# Substitutions in an antibody Fv modelled against a Poribacteria luxR-type protein

The target was an HTH luxR-type domain-containing protein from a Poribacteria bacterium.

Target sequence: MPKRVSAKQLLTACRMSFDGKSNREIANALDFSETTVSNWRKLDIWQEFEAELIDAYKQKVLNLESVTPS

Starting Fv, with VH and VL each numbered sequentially: VH: DVQLVESGGGLVQPGGSRKLSCAASGFTFSSYGMHWVRQAPEKGLEWVAYILSSGSLKYYADTVKGRFTISRDNPKNTLFLQMTSLRSEDTAMYYCARHRRRIDEITYFMDVWGAGTTVTVSS VL: DIQLTQSPASLAVSLGQRVTISCRASESLLLVTNNLLQWYQQKPGQPPKLLIYAASNLESGVPARFSGSGSGTDFSLNIHPVEEDDIAMYFCQQSKRTPWTFGGGTKLEIK

Computed backbone of the complex, before any changes:
Amino acid sequence: MPKRVSAKQLLTACRMSFDGKSNREIANALDFSETTVSNWRKLDIWQEFEAELIDAYKQKVLNLESVTPS
Amino acid sequence: DVQLVESGGGLVQPGGSRKLSCAASGFTFSSYGMHWVRQAPEKGLEWVAYILSSGSLKYYADTVKGRFTISRDNPKNTLFLQMTSLRSEDTAMYYCARHRRRIDEITYFMDVWGAGTTVTVSS
Amino acid sequence: DIQLTQSPASLAVSLGQRVTISCRASESLLLVTNNLLQWYQQKPGQPPKLLIYAASNLESGVPARFSGSGSGTDFSLNIHPVEEDDIAMYFCQQSKRTPWTFGGGTKLEIK
Repeated sequence: MPKRVSAKQLLTACRMSFDGKSNREIANALDFSETTVSNWRKLDIWQEFEAELIDAYKQKVLNLESVTPS
Repeated sequence: DVQLVESGGGLVQPGGSRKLSCAASGFTFSSYGMHWVRQAPEKGLEWVAYILSSGSLKYYADTVKGRFTISRDNPKNTLFLQMTSLRSEDTAMYYCARHRRRIDEITYFMDVWGAGTTVTVSS
Repeated sequence: DIQLTQSPASLAVSLGQRVTISCRASESLLLVTNNLLQWYQQKPGQPPKLLIYAASNLESGVPARFSGSGSGTDFSLNIHPVEEDDIAMYFCQQSKRTPWTFGGGTKLEIK
């Protein structure tokens, strides 16, 4: 049977990429090809979730700066 | 309950500018992406722009790129569409719509629409 | 851009009959496990109202006489039995890839 990515696997891959994992590392972890992972990065869902992860990280950094200077 | 109300339409000359507003109520506005969709008189629907819930990601139709800017003020539960360099073909009813995403199934749709506000570009 | 072609452009049917409206996409709308094709109803003077999402899922509060089917590039909206309240324009719309695009619309009338 052709292997189908689940929604959870796709979002896990996006999180792994945000955390600094390479396409090869992601492909090996989820048992897909590097080409498949590369194609996932072009999806609107990937770009949207990536933007959400970046937004959350920026807010965490700003909160640390507002607390730390005291 | 869930309600979207557009305002700011009206008559404008070609080359002019107009800023539309969409007031949201009955839901957590900051948790949802938003769209603008327009409909010329007796014509079909054209998607115009999308903005992520945080405002950090925006997409535009090619027909409006460089002329229109989507934005939002989450504390005020308000979505905006700044239109510049208006043309006669921009004459339409403008709707705001709530982006719905079912992340478990990776589905996207516009589940709630406002009543619209009309922009007429005429000399 | 993904083009959506609706047919027919208009039709008139008797109360109680079955209506089938077609939407064909210029490329597959399948993403992961779902076909990202919606159907909207627009009555005169009103905004569009969501009927069907992801090809076949009925939105809450929409009567069961509406149904959607199809996959890949070929999709249908079915209305059976047709009631007077169904006089409207019907639009398909894809959400697989920006720019999101709509079909040209189908006008349904009761004769």

All structures and binding effects reported here were predicted by computation rather than measured.

## 1. VH Tyr59Lys

VH Tyr59Lys improved predicted affinity and entered the working design. In CDR-H2, tyrosine had hydrogen-bonded to target Gln47. Lysine kept that bond and added a salt bridge to target Asp44, so a positive charge probably suited this acidic surface.

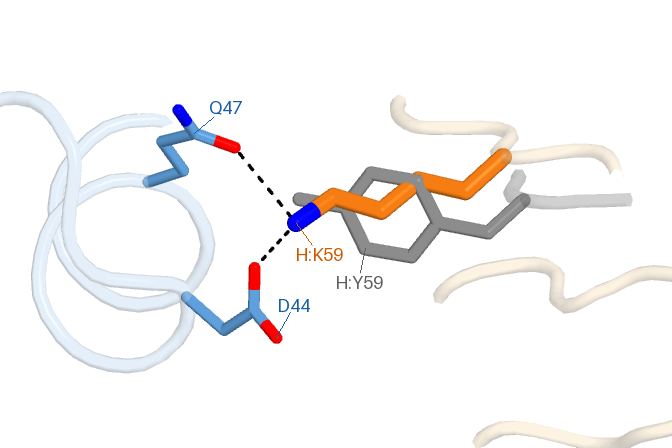
VH Tyr59Lys near target Asp44 and Gln47, with the old side chain gray, the new one orange and target residues blue. The close-ups each come from a single predicted structure, whose polar contacts are dashed; only those that persist from model to model count as bonds in the text.

## 2. VH Tyr108Gly and VL Leu31Phe

With VH Tyr108Gly and VL Leu31Phe, affinity was estimated to be far below the working design's, and both were rejected. VH Tyr108 (CDR-H3) had packed against target Ile45 and hydrogen-bonded to its backbone, while VL Leu31 (CDR-L1) had touched target Leu43. The variant could not be placed reliably. Lost packing from glycine or added bulk from phenylalanine could have been responsible.

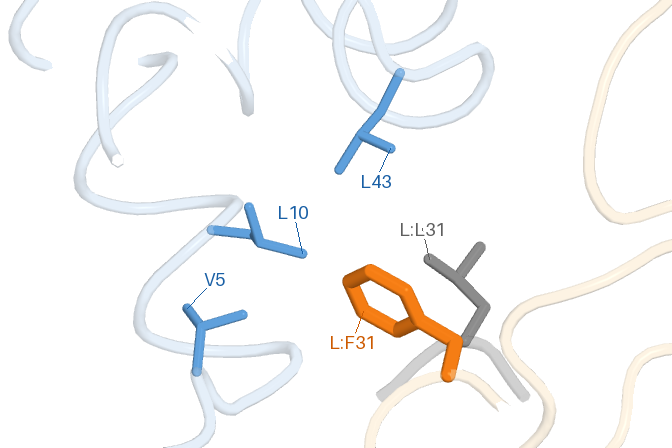
VL Leu31Phe, overlaid on the earlier design's pose, near target Val5, Leu10 and Leu43.

## 3. VH Leu57Ile

The VH Leu57Ile variant was a weaker predicted binder and was discarded. In CDR-H2, leucine had lain against target Gln47 and Glu48, whereas isoleucine met Glu48 and Ala51. VH Lys59 lost its hydrogen bond to target Gln47, suggesting that the changed shape disturbed neighbouring contacts.

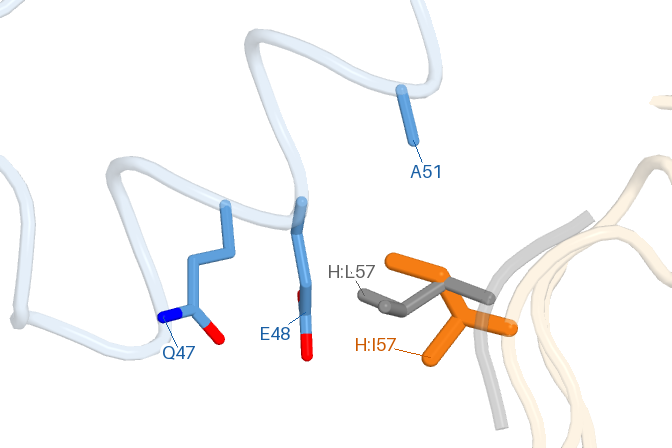
VH Leu57Ile near target Gln47, Glu48 and Ala51.

## 4. VL Arg97Leu

Introducing VL Arg97Leu left predicted binding about the same, and it was not kept. The CDR-L3 arginine had only grazed target Asp44, while leucine rested against target Leu43. VL Thr98 and Trp100 gained hydrogen bonds to target Asp44, but the added contacts brought no evident benefit.

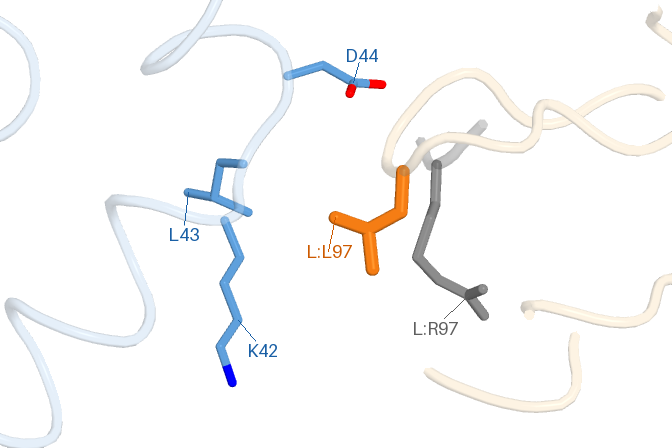
VL Arg97Leu near target Lys42, Leu43 and Asp44.

## 5. VH Tyr50Asp

The VH Tyr50Asp variant looked like a far worse binder in the model and was rejected. The CDR-H2 tyrosine had packed against and hydrogen-bonded to target Glu48. No reliable pose emerged with aspartate, which removed the ring and probably introduced repulsion from that glutamate.

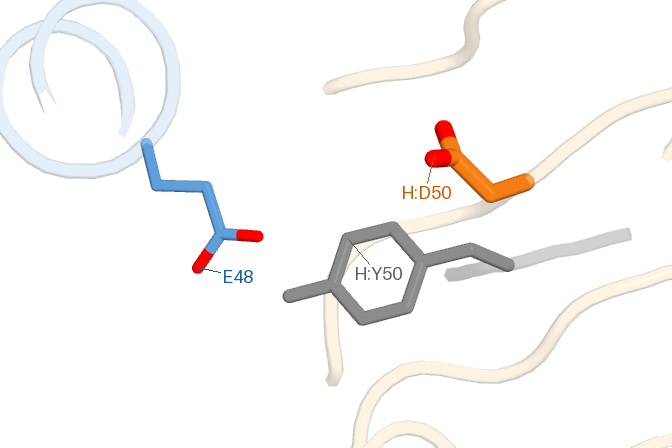
VH Tyr50Asp near target Glu48.

## 6. VH Tyr108Leu and VL Val32Ala

Prediction placed the combination of VH Tyr108Leu and VL Val32Ala above the working design, and both were carried forward. VH Leu108 gave up tyrosine's backbone hydrogen bond but packed against target Asp44 as well as Ile45. In CDR-L1, VL Ala32 kept valine's contact with target Ser6 and lost that with Val5.

VH His99, VH Arg101 and VL Thr98 also gained contacts, with target Glu48, Ile45 and Asp44 respectively. Smaller side chains may have allowed a closer fit, although neither substitution could be credited alone.

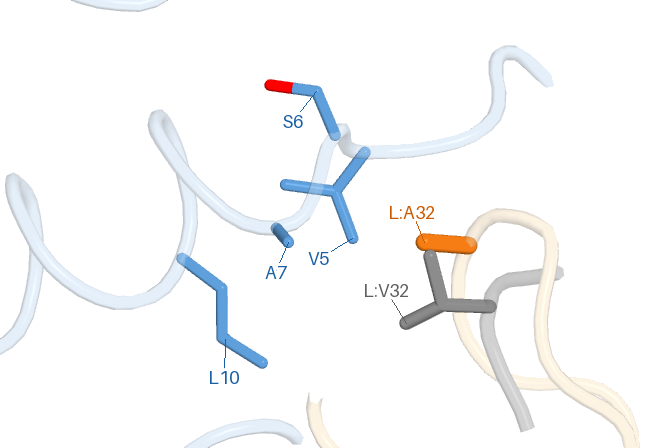
VL Val32Ala near target Val5, Ser6, Ala7 and Leu10.

## 7. VH Arg101Asn and VL Ala32Gln

VH Arg101Asn with VL Ala32Gln greatly weakened predicted affinity, and neither was retained. In CDR-H3, arginine had touched target Ile45 and formed salt bridges with Glu48 and Glu52; asparagine reached only Glu48, through packing and a hydrogen bond. VL Gln32 met target Val5 instead of Ser6. The lost salt bridges were a plausible cause, though the substitutions were not separated.

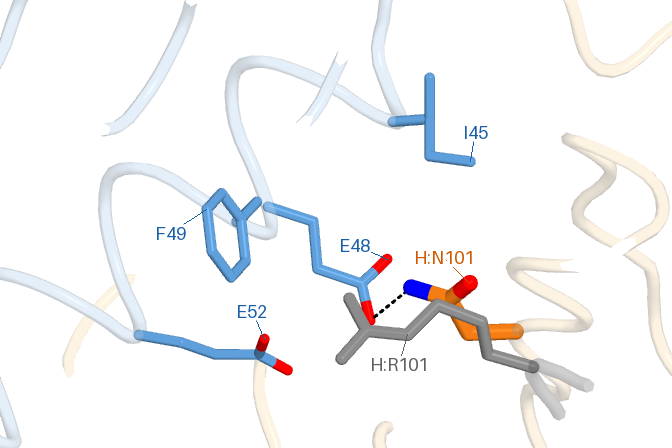
VH Arg101Asn near target Ile45, Glu48, Phe49 and Glu52.

## 8. VH Leu57Arg and VH Arg101Tyr

The estimated affinity of the VH Leu57Arg, VH Arg101Tyr variant was lower than the working design's, so it was dropped. VH Arg57 traded packing on target Ala51 for a salt bridge to Glu50 and a hydrogen bond to the Gln47 backbone. VH Tyr101 packed against target Ile45, Glu48 and Glu52 and hydrogen-bonded to the Phe49 backbone. These gains apparently did not offset the losses, which included both VH Arg101 salt bridges.

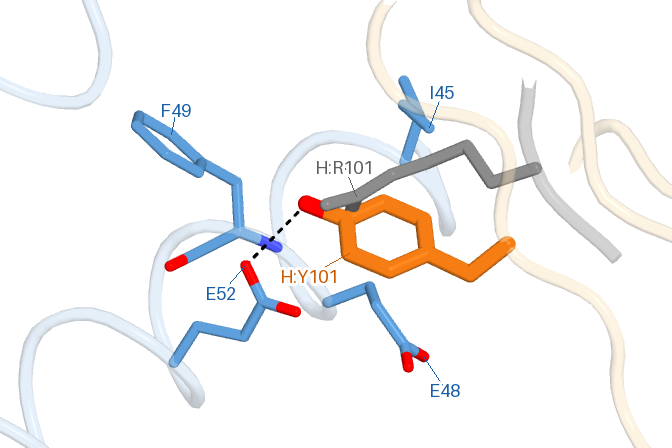
VH Arg101Tyr near target Ile45, Glu48, Phe49 and Glu52.

## 9. VH Phe109Tyr

The VH Phe109Tyr variant was essentially no different in predicted binding and was not adopted. Neither ring at this CDR-H3 position touched the target consistently. Contacts elsewhere came and went with little apparent net effect.

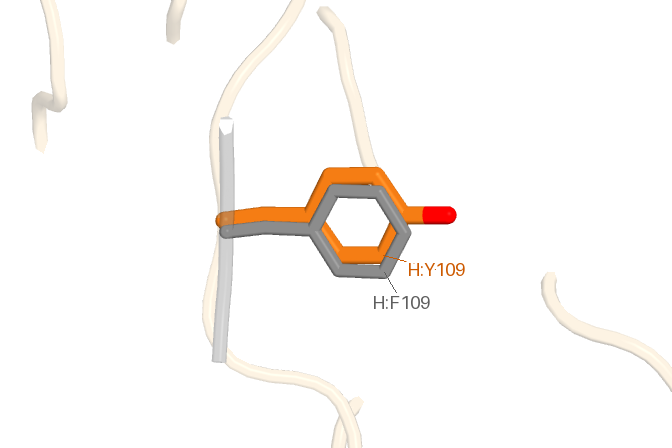
VH Phe109Tyr, with no target residue close enough to be drawn.

## 10. VH Tyr50Phe

Introducing VH Tyr50Phe left modelled binding largely intact, and tyrosine stayed. Both rings only brushed target Glu48. The hydroxyl therefore seemed dispensable, and the aspartate result in step 5 more likely reflected added charge or loss of the ring.

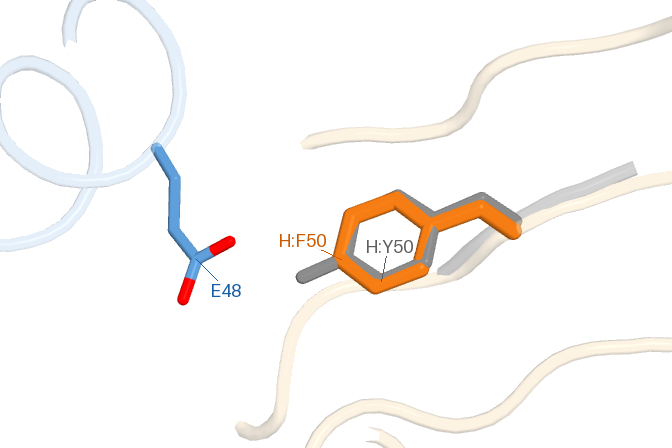
VH Tyr50Phe near target Glu48.

## 11. VH Ser54Asn

The VH Ser54Asn variant looked like a worse binder by prediction and was set aside. Asparagine kept the CDR-H2 serine's hydrogen bond to target Asp55 and added packing there. However, VH Ser56 lost its own bond to that aspartate, and VH Leu57 and Lys59 lost packing, suggesting that the larger residue displaced the loop.

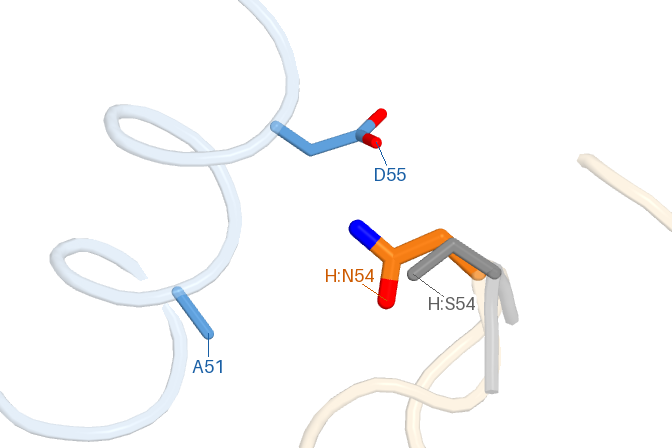
VH Ser54Asn near target Ala51 and Asp55.

## 12. VL Trp100Gln

Computation ranked VL Trp100Gln above the working design, and it was carried forward. Both residues at this CDR-L3 position hydrogen-bonded to target Asp44. With glutamine, VH Tyr50 gained packing against target Glu48, and VH Leu57 against Gln47 and Glu48. Removing the bulky indole may have let CDR-H2 settle against the target helix.

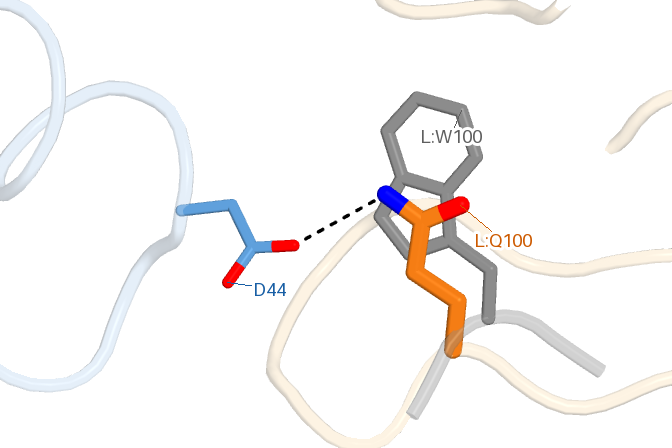
VL Trp100Gln near target Asp44.

## 13. VH Leu57Pro and VL Leu31Pro

VH Leu57Pro with VL Leu31Pro sharply weakened predicted affinity, and both were discarded. VH Pro57 kept contact with target Ala51 but lost Gln47 and Glu48, while VL Pro31 kept target Leu43 but lost Leu10. Proline's short reach and constrained backbone could have hurt either loop.

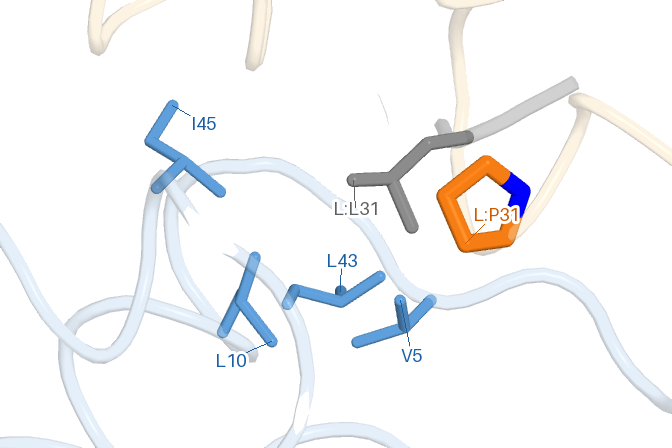
VL Leu31Pro near target Val5, Leu10, Leu43 and Ile45.

## 14. VH Arg101Gln

The VH Arg101Gln variant's affinity was estimated to be below the working design's, so arginine remained. Glutamine preserved packing against target Ile45 but lost the salt bridges to Glu48 and Glu52. With no other contact changes, this supported the inference from steps 7 and 8 that positive charge mattered here.

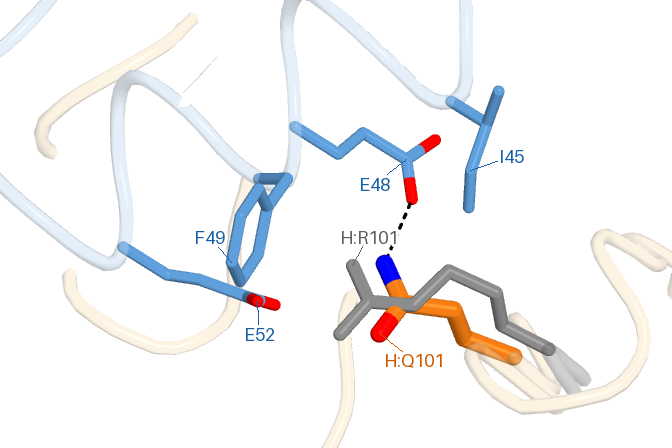
VH Arg101Gln near target Ile45, Glu48, Phe49 and Glu52.

## 15. VL Leu31Phe and VL Lys96Trp

The variant with VL Leu31Phe and VL Lys96Trp was a much weaker predicted binder and was rejected. VL Phe31 added target Val5 and Trp40 to leucine's contacts. In CDR-L3, VL Trp96 retained lysine's packing on target Leu43 and backbone bond to Asp44, and also reached Lys42. VL Leu30 and Ala32 lost contact with target Arg4 and Ser6, respectively. The added contacts did not explain the decline, though crowding or the lost charge may have contributed.

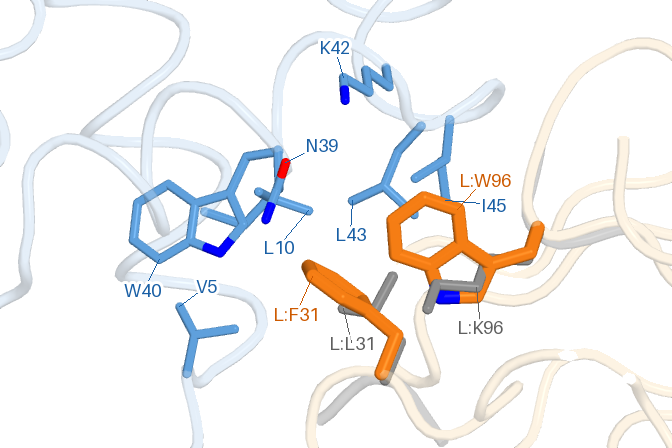
VL Leu31Phe and VL Lys96Trp near target Val5, Leu10, Trp40, Lys42 and Leu43.

## 16. VH Ser54Glu

Introducing VH Ser54Glu greatly lowered predicted binding, and serine was kept. Glutamate touched target Asp55 without serine's hydrogen bond, and VH Tyr50 and Leu57 lost packing against the target helix. Charge repulsion probably compounded the size penalty suggested by asparagine.

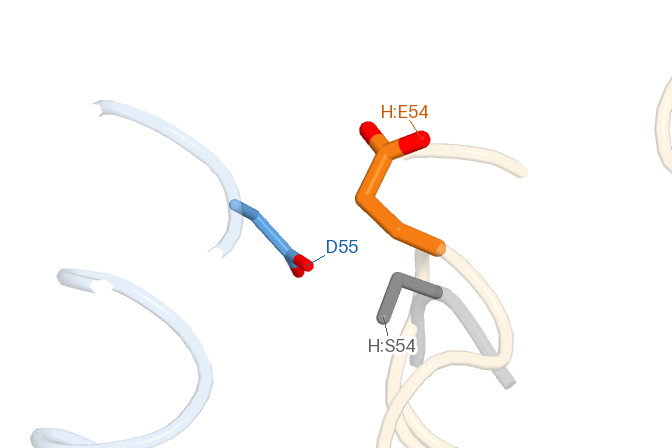
VH Ser54Glu near target Asp55.

## Final design and target preferences

The best design combined VH Tyr59Lys, VH Tyr108Leu, VL Val32Ala and VL Trp100Gln. It was predicted to bind far better than the starting Fv, with a confidently modelled interface.

Final sequence: VH: DVQLVESGGGLVQPGGSRKLSCAASGFTFSSYGMHWVRQAPEKGLEWVAYILSSGSLKKYADTVKGRFTISRDNPKNTLFLQMTSLRSEDTAMYYCARHRRRIDEITLFMDVWGAGTTVTVSS VL: DIQLTQSPASLAVSLGQRVTISCRASESLLLATNNLLQWYQQKPGQPPKLLIYAASNLESGVPARFSGSGSGTDFSLNIHPVEEDDIAMYFCQQSKRTPQTFGGGTKLEIK

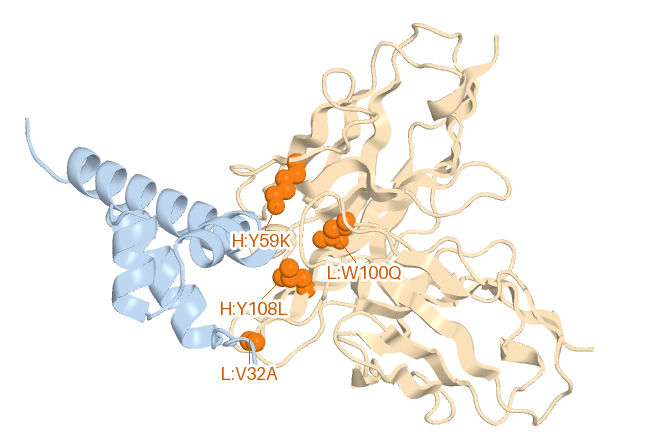
The final complex, with the target pale blue, the binder pale orange and side chains differing from the start as orange spheres.

The predictions favored positive charges and hydrogen-bond donors along the target's acidic stretch. VH Lys59 and VL Gln100 engaged target Asp44, VH Arg101 bridged Glu48 and Glu52, and the small VH Ser54 and Ser56 shared Asp55. VH position 50 accepted either tyrosine or phenylalanine.

For packing, the favored design used aliphatic side chains: VH Leu57 against target Gln47, Glu48 and Ala51; VH Ile103, Ile106 and Leu108 around target Ala7, Leu11, Ile45 and Phe49; and VL Leu31 against target Leu10 and Leu43.

The predictions disfavored acidic residues facing target Glu48 or Asp55, neutral replacements for VH Arg101, enlargement of VH Ser54 and isoleucine at VH position 57. Glycine, proline and added aromatic bulk also accompanied large predicted losses, but were tested only in paired substitutions.